The target is a PEP-utilising enzyme mobile domain-containing protein from Mycobacteriales.

Target sequence: MTETWTPAGTGAFVSGTEPVEGTVVEIKTTEDVLPLFDDCPSDLIVLLHTSGGTILSPLFSDIKGVISTVGGKGSHVAILSREFGIPCVMGAELSDEALNGRHVRIETDGSVRVAG

Starting minibinder sequence: SRVRAIVEVFKEVVEESEDRDRVMDEIVEILRRNRRLLRMFERYAEQNPDNRFVRELLREVYRRSQ

Predicted structure:
């Protein structure tokens, strides 16, 4: 790990006790979940833009972290994240950086950084 | 159960798609490549013989295998 870290956004840290790093898979439609049942990163961080995170429930044991640009601590994905002890950032305001496939770090203050 | 949740997710993705045949093809290929998941679906089908979605899905998997 020798990358330069760039700020990528911030939101409300609603679950977890430690920072986490991982590879982002961006879920824009429900169909985007299908590849995760074939080939799932071992360090999976899910990026959501909708309140429909319930489709992630069978994958939660494989998820290292969650970033959502909508919702808050009462959202289904936040509740599941707390149940699994997974770092979760809700209502994130993200930079213009394209994050899908990128390596990121979620900090316990709700900041998100992307490796360079 | 985890397999029941996966079945419901696959069903939801098919139902919400504008091109259901393409999504079904993708799901079939996932099951062909992921033998552990396929076995989970097979056991689920035996325990839930009335589930038409899973029965039709497995029929497609087997049809394309021969």
């Amino acid at each position: 790990m020798t990358e330069t870290w760039t700020p990528a956004g911030t939101g409300a840290f609603v679950s977890g006790t430690e920072p986490v790093e991982g590879t982002v898979v961006e879920i824009k439609t429900t169909e985007d979940v299908l590849p995760l049942f074939d080939d799932c990163p071992s360090d999976l961080i899910v990026l959501l833009h909708t309140s429909g995170g319930t489709i992630l429930s069978p994958l939660f044991s494989d998820i290292k972290g969650v970033i959502s640009t909508v919702g808050g601590k009462g959202s289904h994905v936040a509740i599941l994240s707390r149940e699994f002890g997974i770092p979760c950032v809700m209502g994130a305001e993200l930079s213009d950086e394209a994050l899908n496939g990128r390596h990121v770090r979620i900090e316990t203050d709700g900041s998100v950084r992307v490796a360079g | 159960s985890r397999v029941r949740a996966i079945v419901e997710v696959f069903k939801e993705v098919v139902e919400e798609s504008e091109d259901r045949d393409r999504v079904m093809d993708e799901i079939v290929e996932i099951l062909r490549r992921n033998r552990r998941l396929l076995r989970m679906f097979e056991r689920y089908a035996e325990q839930n013989p009335d589930n038409r979605f899973v029965r039709e899905l497995l029929r497609e998997v087997y049809r394309r295998s021969q």

All structures and binding effects here are computed predictions, not measurements.

## Candidate 1: R2P + R33L

The starting design is the first baseline. Its R2, in helix 1, hydrogen-bonds to the backbone of target P58 and forms a salt bridge with D62, while its R33, in helix 2, pairs with target D38. The takeaway for R2P + R33L is that predicted binding deteriorates sharply.

The model cannot place this candidate reliably. Neither replacement can form a salt bridge, so lost charge pairing is a plausible cause.

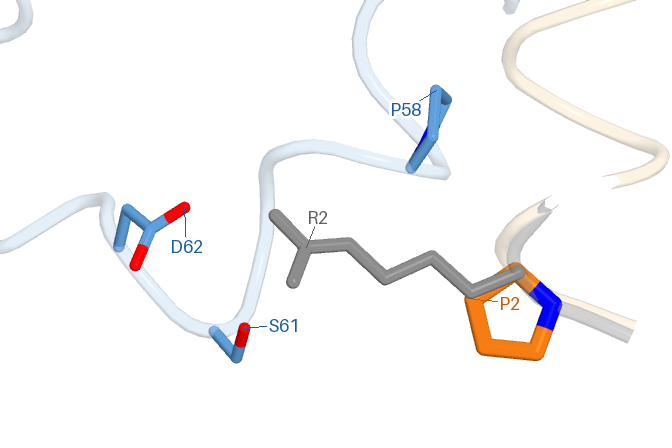
R2P laid onto the baseline pose near target P58, S61 and D62, with the old side chain gray, the new one orange and target residues blue. The close-ups each come from a single predicted structure, whose polar contacts are dashed; the description keeps to bonds found in a majority of the models.

## Candidate 2: R22K + L37E

Binder R22, in helix 2, forms a salt bridge with target E31, and binder L37, in helix 3, grazes target F37. Compared with the baseline, R22K + L37E produces looser predicted binding.

Neither new residue holds a contact. Binder V9 gains target F37, but binder R2, E26 and N34 each lose an interaction. Lysine keeps the charge, yet may lack the reach to replace arginine.

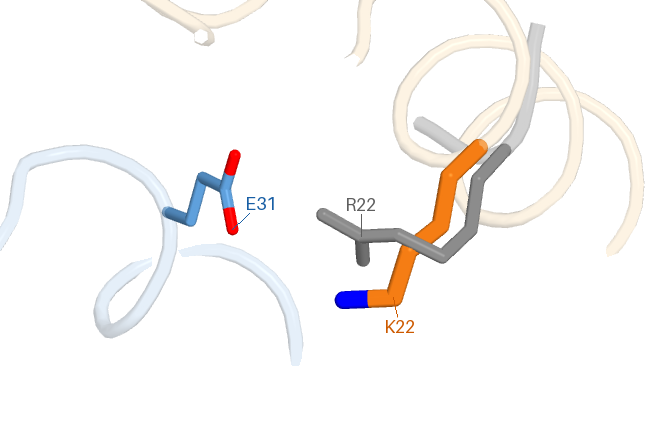
R22K beside target E31.

## Candidate 3: F10L + I30V

Binder F10 (helix 1) and I30 (helix 2) both rest against target L34 and F37, and I30 also reaches D38. F10L + I30V is a large predicted loss for binding.

Both smaller residues keep their other contacts but let go of target L34. They probably leave this hydrophobic patch underfilled.

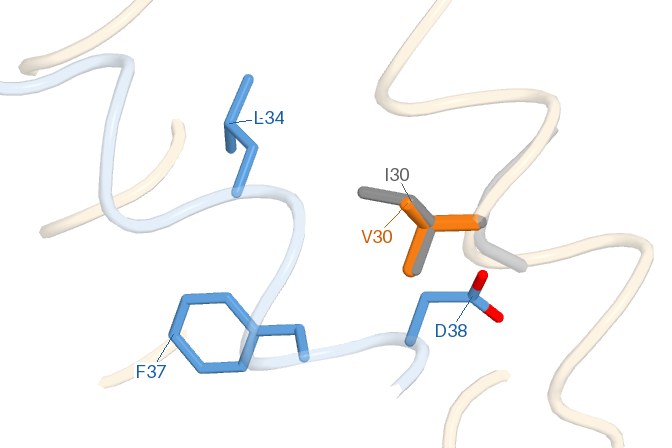
I30V with target L34, F37 and D38.

## Candidate 4: V13F + I30S

Binder V13, in helix 1, sits against target T30, E31 and L34, while binder I30 covers L34, F37 and D38. In a word, the prediction for V13F + I30S is worse, and by a wide margin.

No dependable binding arrangement emerges. Phenylalanine may crowd a tight site, or small, polar serine may leave the hydrophobic patch uncovered.

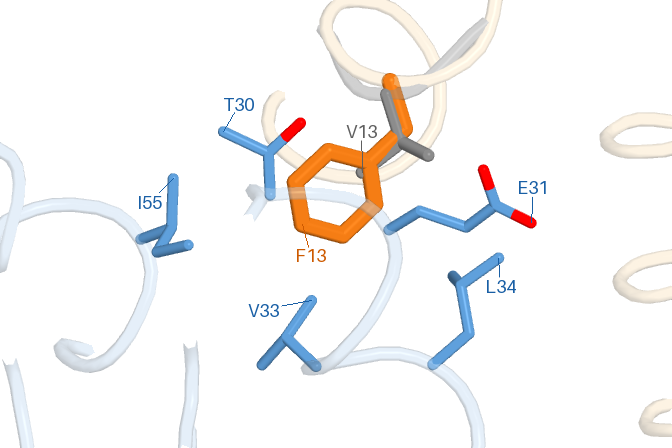
V13F laid onto the baseline pose near target T30, E31, V33, L34 and I55.

## Candidate 5: F10Y + R33K

Binder F10 lies against target L34 and F37, and binder R33 pairs with target D38. The likely effect of F10Y + R33K is that binding gets much weaker.

Although both mutations look conservative, the position of the binder becomes uncertain. Tyrosine may bring its hydroxyl into nonpolar surroundings, and lysine offers fewer ways to hydrogen-bond than arginine.

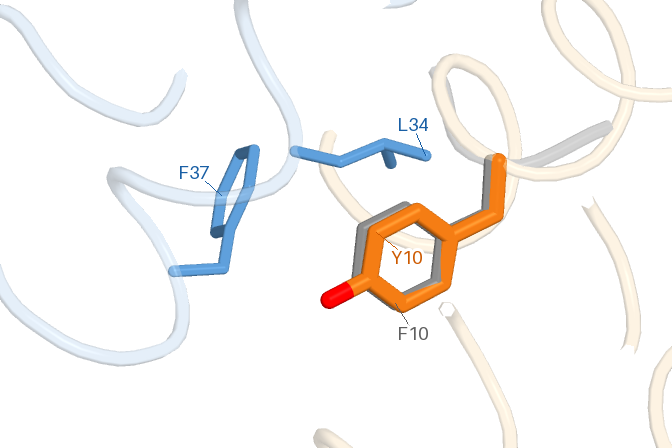
F10Y laid onto the baseline pose beside target L34 and F37.

## Candidate 6: E12M + E26Y

Binder E12, in helix 1, only brushes target T30 and I55, and binder E26, in helix 2, leans on target L34. In the E12M + E26Y variant, predicted recognition of the target is improved over the baseline.

M12 settles against target I55, and Y26 spans L34 and P35. Methionine and an aromatic ring probably suit these nonpolar neighbors better, and shedding two negative charges may help against an acidic target. Both mutations enter the baseline.

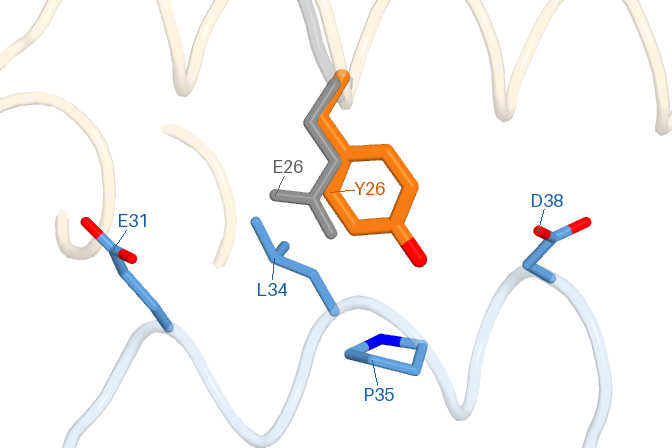
E26Y with target E31, L34, P35 and D38.

## Candidate 7: S17F + R33M

Binder S17, in the loop after helix 1, has slight contact with target E31, and binder R33 pairs with target D38. For S17F + R33M, the computed takeaway is that binding deteriorates severely.

The model finds no trustworthy placement. Methionine cannot make the salt bridge, and a large hydrophobic ring may be a poor neighbor for target E31.

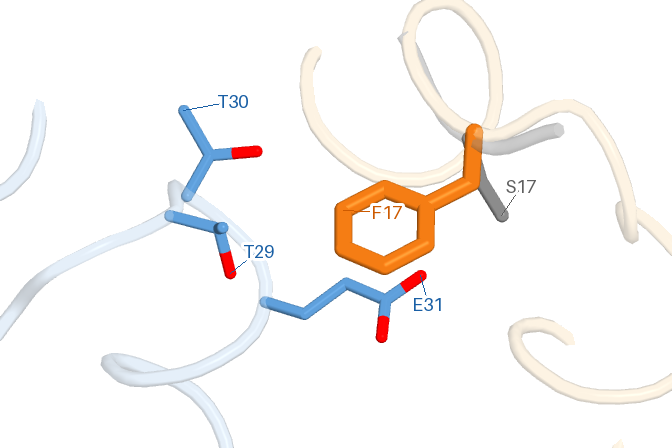
S17F laid onto the baseline pose near target T29, T30 and E31.

## Candidate 8: F10Y + R22N

Binder F10 contacts target L34 and F37, and binder R22 pairs with target E31. Against the baseline, F10Y + R22N produces far looser modelled binding.

The complex is again poorly defined. Both F10Y candidates fare this way, which casts suspicion on the hydroxyl, but short, neutral asparagine also gives up a salt bridge.

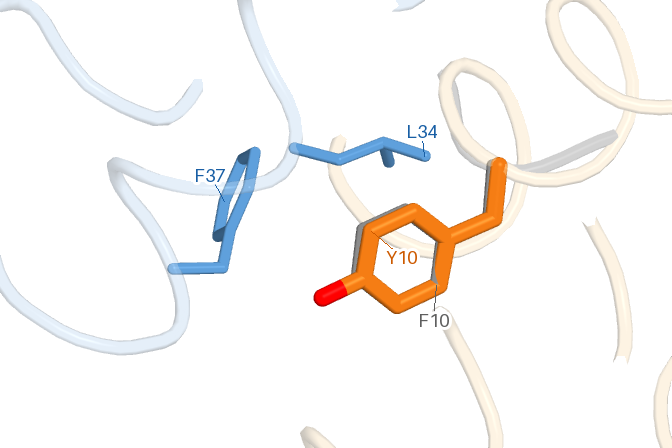
F10Y laid onto the baseline pose with target L34 and F37.

## Candidate 9: V13A + N34R

Binder V13 touches target T30, E31 and L34. Binder N34, in the loop after helix 2, hydrogen-bonds to the backbone of target F37. V13A + N34R is a predicted gain for binding.

A13 keeps target T30 and L34. Binder R34 now lies along target D38, forming a salt bridge and a hydrogen bond to its backbone. This added charge pair is an appealing explanation, though alanine may also allow a closer fit. Both mutations join the baseline.

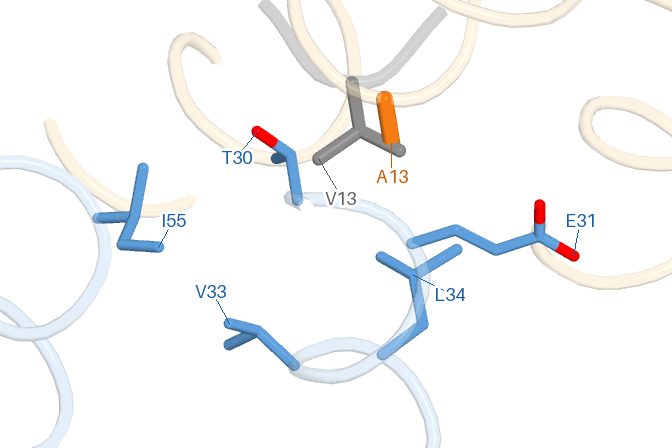
V13A with target T30, E31, V33, L34 and I55.

## Candidate 10: I6V + Y62R

Binder I6, in helix 1, nestles against target F37 and P58, whereas binder Y62, in helix 4, has no lasting contact. Summed up in a word, I6V + Y62R is predicted to be neutral.

V6 keeps both partners, so the smaller branched side chain appears sufficient, and R62 stays out of the interface. Neither is carried forward.

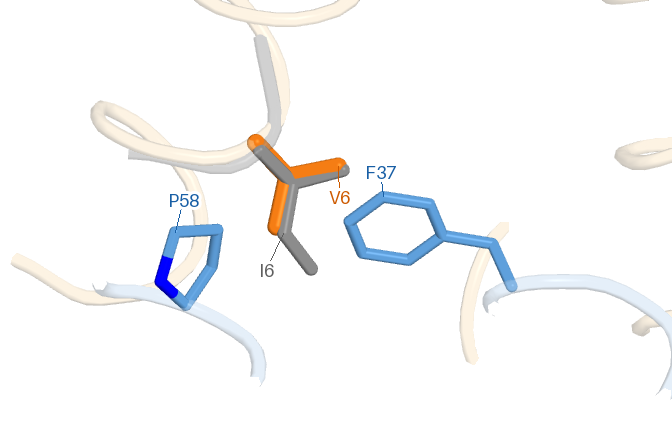
I6V with target F37 and P58.

## Candidate 11: V9F + R34N

Binder V9, in helix 1, contacts target I55 and P58, and binder R34 grips target D38. The expected effect of V9F + R34N is that binding gets much weaker.

F9 additionally reaches target T30, V33 and F37, binder M12 picks up T30, and binder S17 hydrogen-bonds to E31. However, binder R2 and A5 lose their packing against P58, A13 loses T30, and N34 merely skims target F37. The ring may wedge helix 1 out of position just as the D38 interactions disappear.

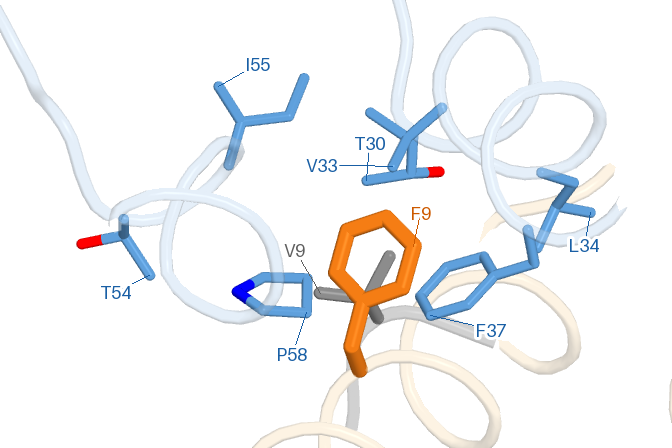
V9F with target T30, V33, L34, F37, T54, I55 and P58.

## Candidate 12: V9F + R34Q

These mutations again replace binder V9, next to target I55 and P58, and binder R34, the partner of target D38. In the V9F + R34Q variant, modelled recognition is far poorer than in the baseline.

Q34 hydrogen-bonds to target D38 and the F37 backbone, but has no charge to pair. F9 again spreads to T30 and V33, and the same helix 1 packing is lost. That repetition suggests crowding by the ring, although both candidates also lack the arginine.

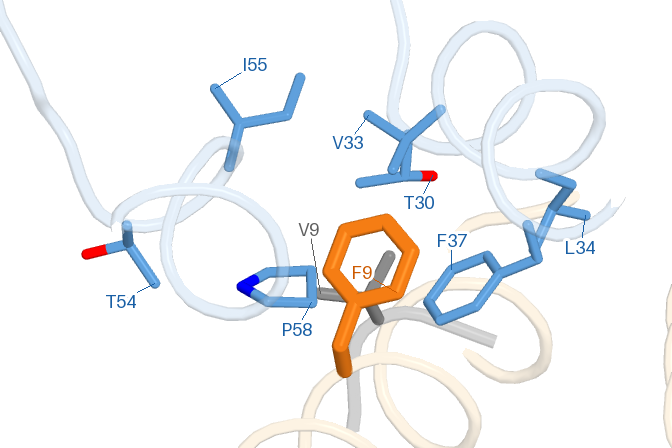
V9F among target T30, V33, L34, F37, T54, I55 and P58.

## Candidate 13: Y62R + S65A

Neither binder Y62 nor S65, in the C-terminal tail, regularly meets the target. The takeaway for Y62R + S65A is that predicted binding holds steady.

The replacements make no lasting contact either, which probably explains the indifference. The baseline is unchanged.

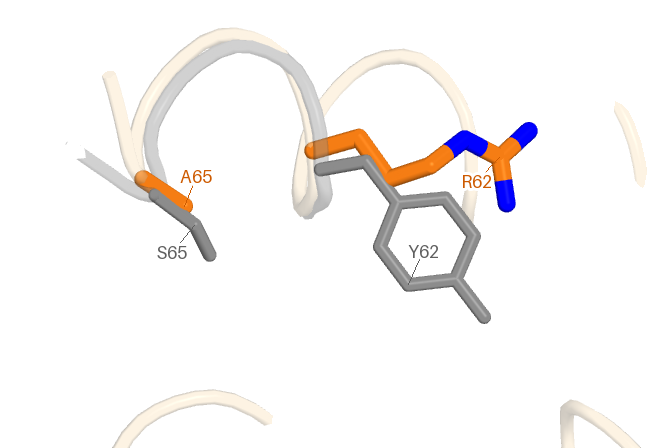
Y62R and S65A, with no target residue close enough to draw.

## Candidate 14: F10E + I30Y

Binder F10 and I30 together cover target L34 and F37, with I30 also touching D38. Relative to the baseline, F10E + I30Y produces much looser computed binding.

The binder docks differently. E10 touches target T54 and hydrogen-bonds to S57, while Y30 meets F37, S57 and P58. A charge and a bulkier ring apparently cannot fit the original hydrophobic patch, and neither residue reaches target L34.

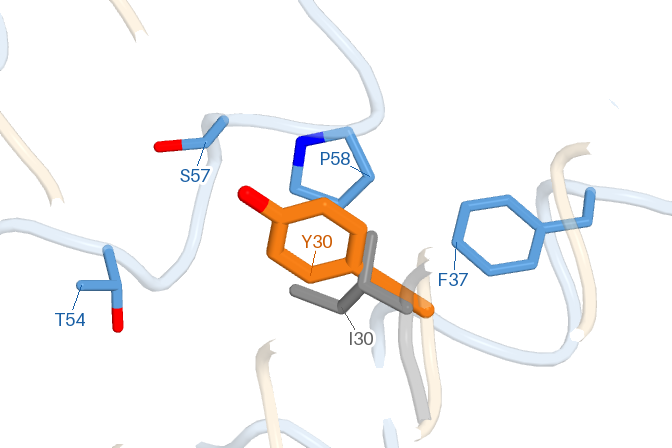
I30Y with target F37, T54, S57 and P58, the old binder laid onto the new pose.

## Candidate 15: R2Y + I6V

Binder R2 lies against target P58, hydrogen-bonds to its backbone and pairs with D62. Binder I6 contacts target F37 and P58. R2Y + I6V is predicted to be binding-neutral, and is not kept.

V6 retains its contacts, and Y2 keeps only the packing against P58. The D62 salt bridge thus looks dispensable, at least with a ring in its place. Candidate 1 may have suffered more from the proline or from losing R33.

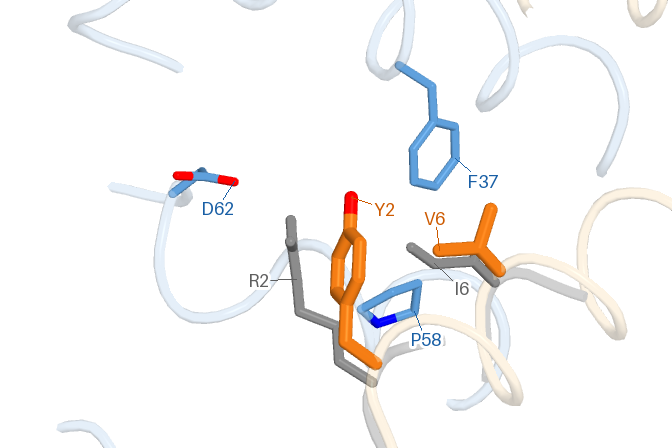
R2Y and I6V with target F37, P58 and D62.

## Candidate 16: F10W + R22P

Binder F10 sits on target L34 and F37, and binder R22 pairs with target E31. The short verdict on F10W + R22P is that predicted binding is far worse.

The model cannot settle on a binding position. Tryptophan may be too large for the site, while proline removes the salt bridge and could disturb helix 2.

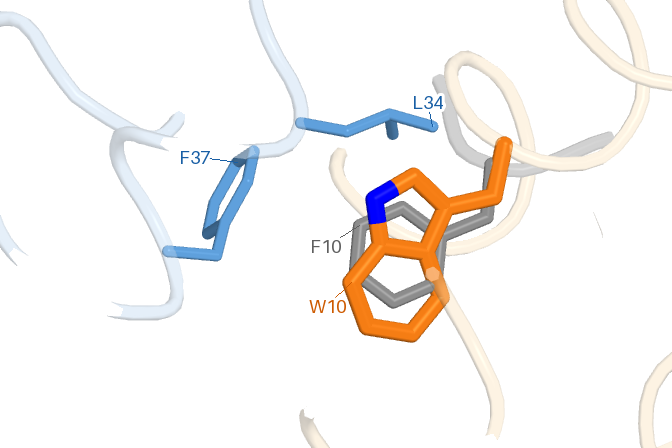
F10W laid onto the baseline pose beside target L34 and F37.

## Candidate 17: E16D + R22Y

Binder E16, in helix 1, hydrogen-bonds to both the side chain and backbone of target T30, and binder R22 pairs with target E31. The likely effect of E16D + R22Y is that binding gets weaker.

D16 keeps only the side-chain bond, Y22 hardly reaches E31, and binder R2 loses its packing against target P58. This polar edge seems to need both reach and complementary charge.

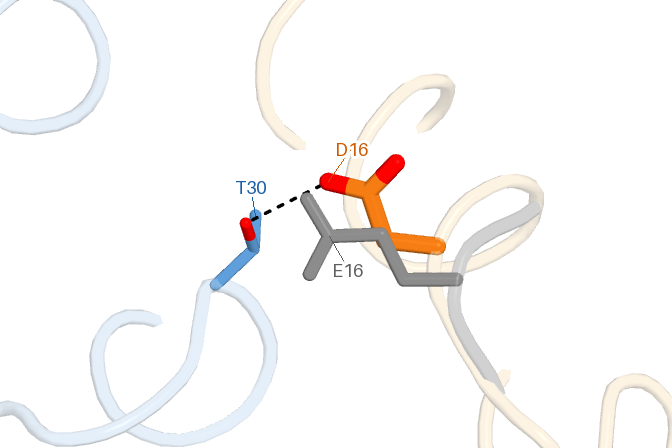
E16D beside target T30.

## Candidate 18: E8D + D21P

Binder E8 (helix 1) and D21 (helix 2) have no persistent target contacts. In the E8D + D21P variant, predicted recognition is about equal to that of the baseline, which stays in place.

Neither replacement engages the target. Proline is probably tolerated because it falls at the start of a helix, where it disrupts little backbone hydrogen bonding.

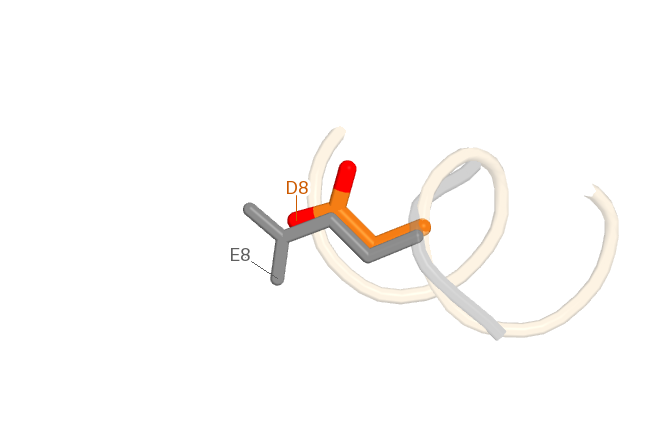
E8D, with no target residue close enough to draw.

## Candidate 19: V54L + Y62R

Binder V54 and Y62 both lie in helix 4, outside the interface. The takeaway for V54L + Y62R is that modelled binding holds steady.

L54 and R62 also stay clear of the target, consistent with this helix playing little direct part in recognition. Neither is adopted.

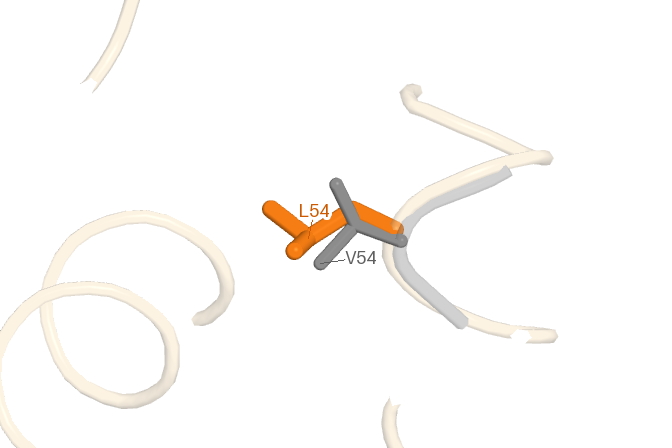
V54L, with no target residue close enough to draw.

## The final design

The best design is candidate 9, carrying E12M + V13A + E26Y + N34R. It is predicted to bind far better than the starting design, and its interface is modelled with confidence.

Final sequence: SRVRAIVEVFKMAVEESEDRDRVMDYIVEILRRRRRLLRMFERYAEQNPDNRFVRELLREVYRRSQ

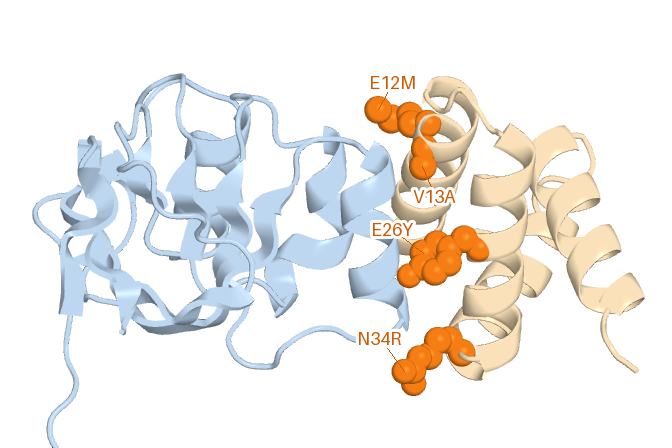
The final complex, with the target pale blue, the binder pale orange and the mutated side chains as orange spheres.

## What this target wants

Mutations came in pairs, so preferences at single positions are inferences. The predictions favor a closely fitted hydrophobic center, with binder F10, I27 and I30 covering target L34, and F10 and I30 also covering F37. Binder A5, V9 and isoleucine or valine at position 6 meet target P58, with V9 reaching I55. Alanine suits binder position 13, and tyrosine at 26 extends coverage to target P35. Methionine at 12 accompanies a predicted gain, though its I55 contact is not a steady feature of the final model.

Around that center, the predictions favor long polar side chains on the binder: R22 for target E31, R33 and R34 for target D38, and E16 for target T30. Binder position 2 accepts arginine or tyrosine against target P58.

They disfavor replacing binder F10 or I30, even conservatively, putting phenylalanine at 9 or 13, and giving up the arginines at 22, 33 or 34. The mutations tried outside the interface, at binder positions 8, 21, 54, 62 and 65, make little predicted difference.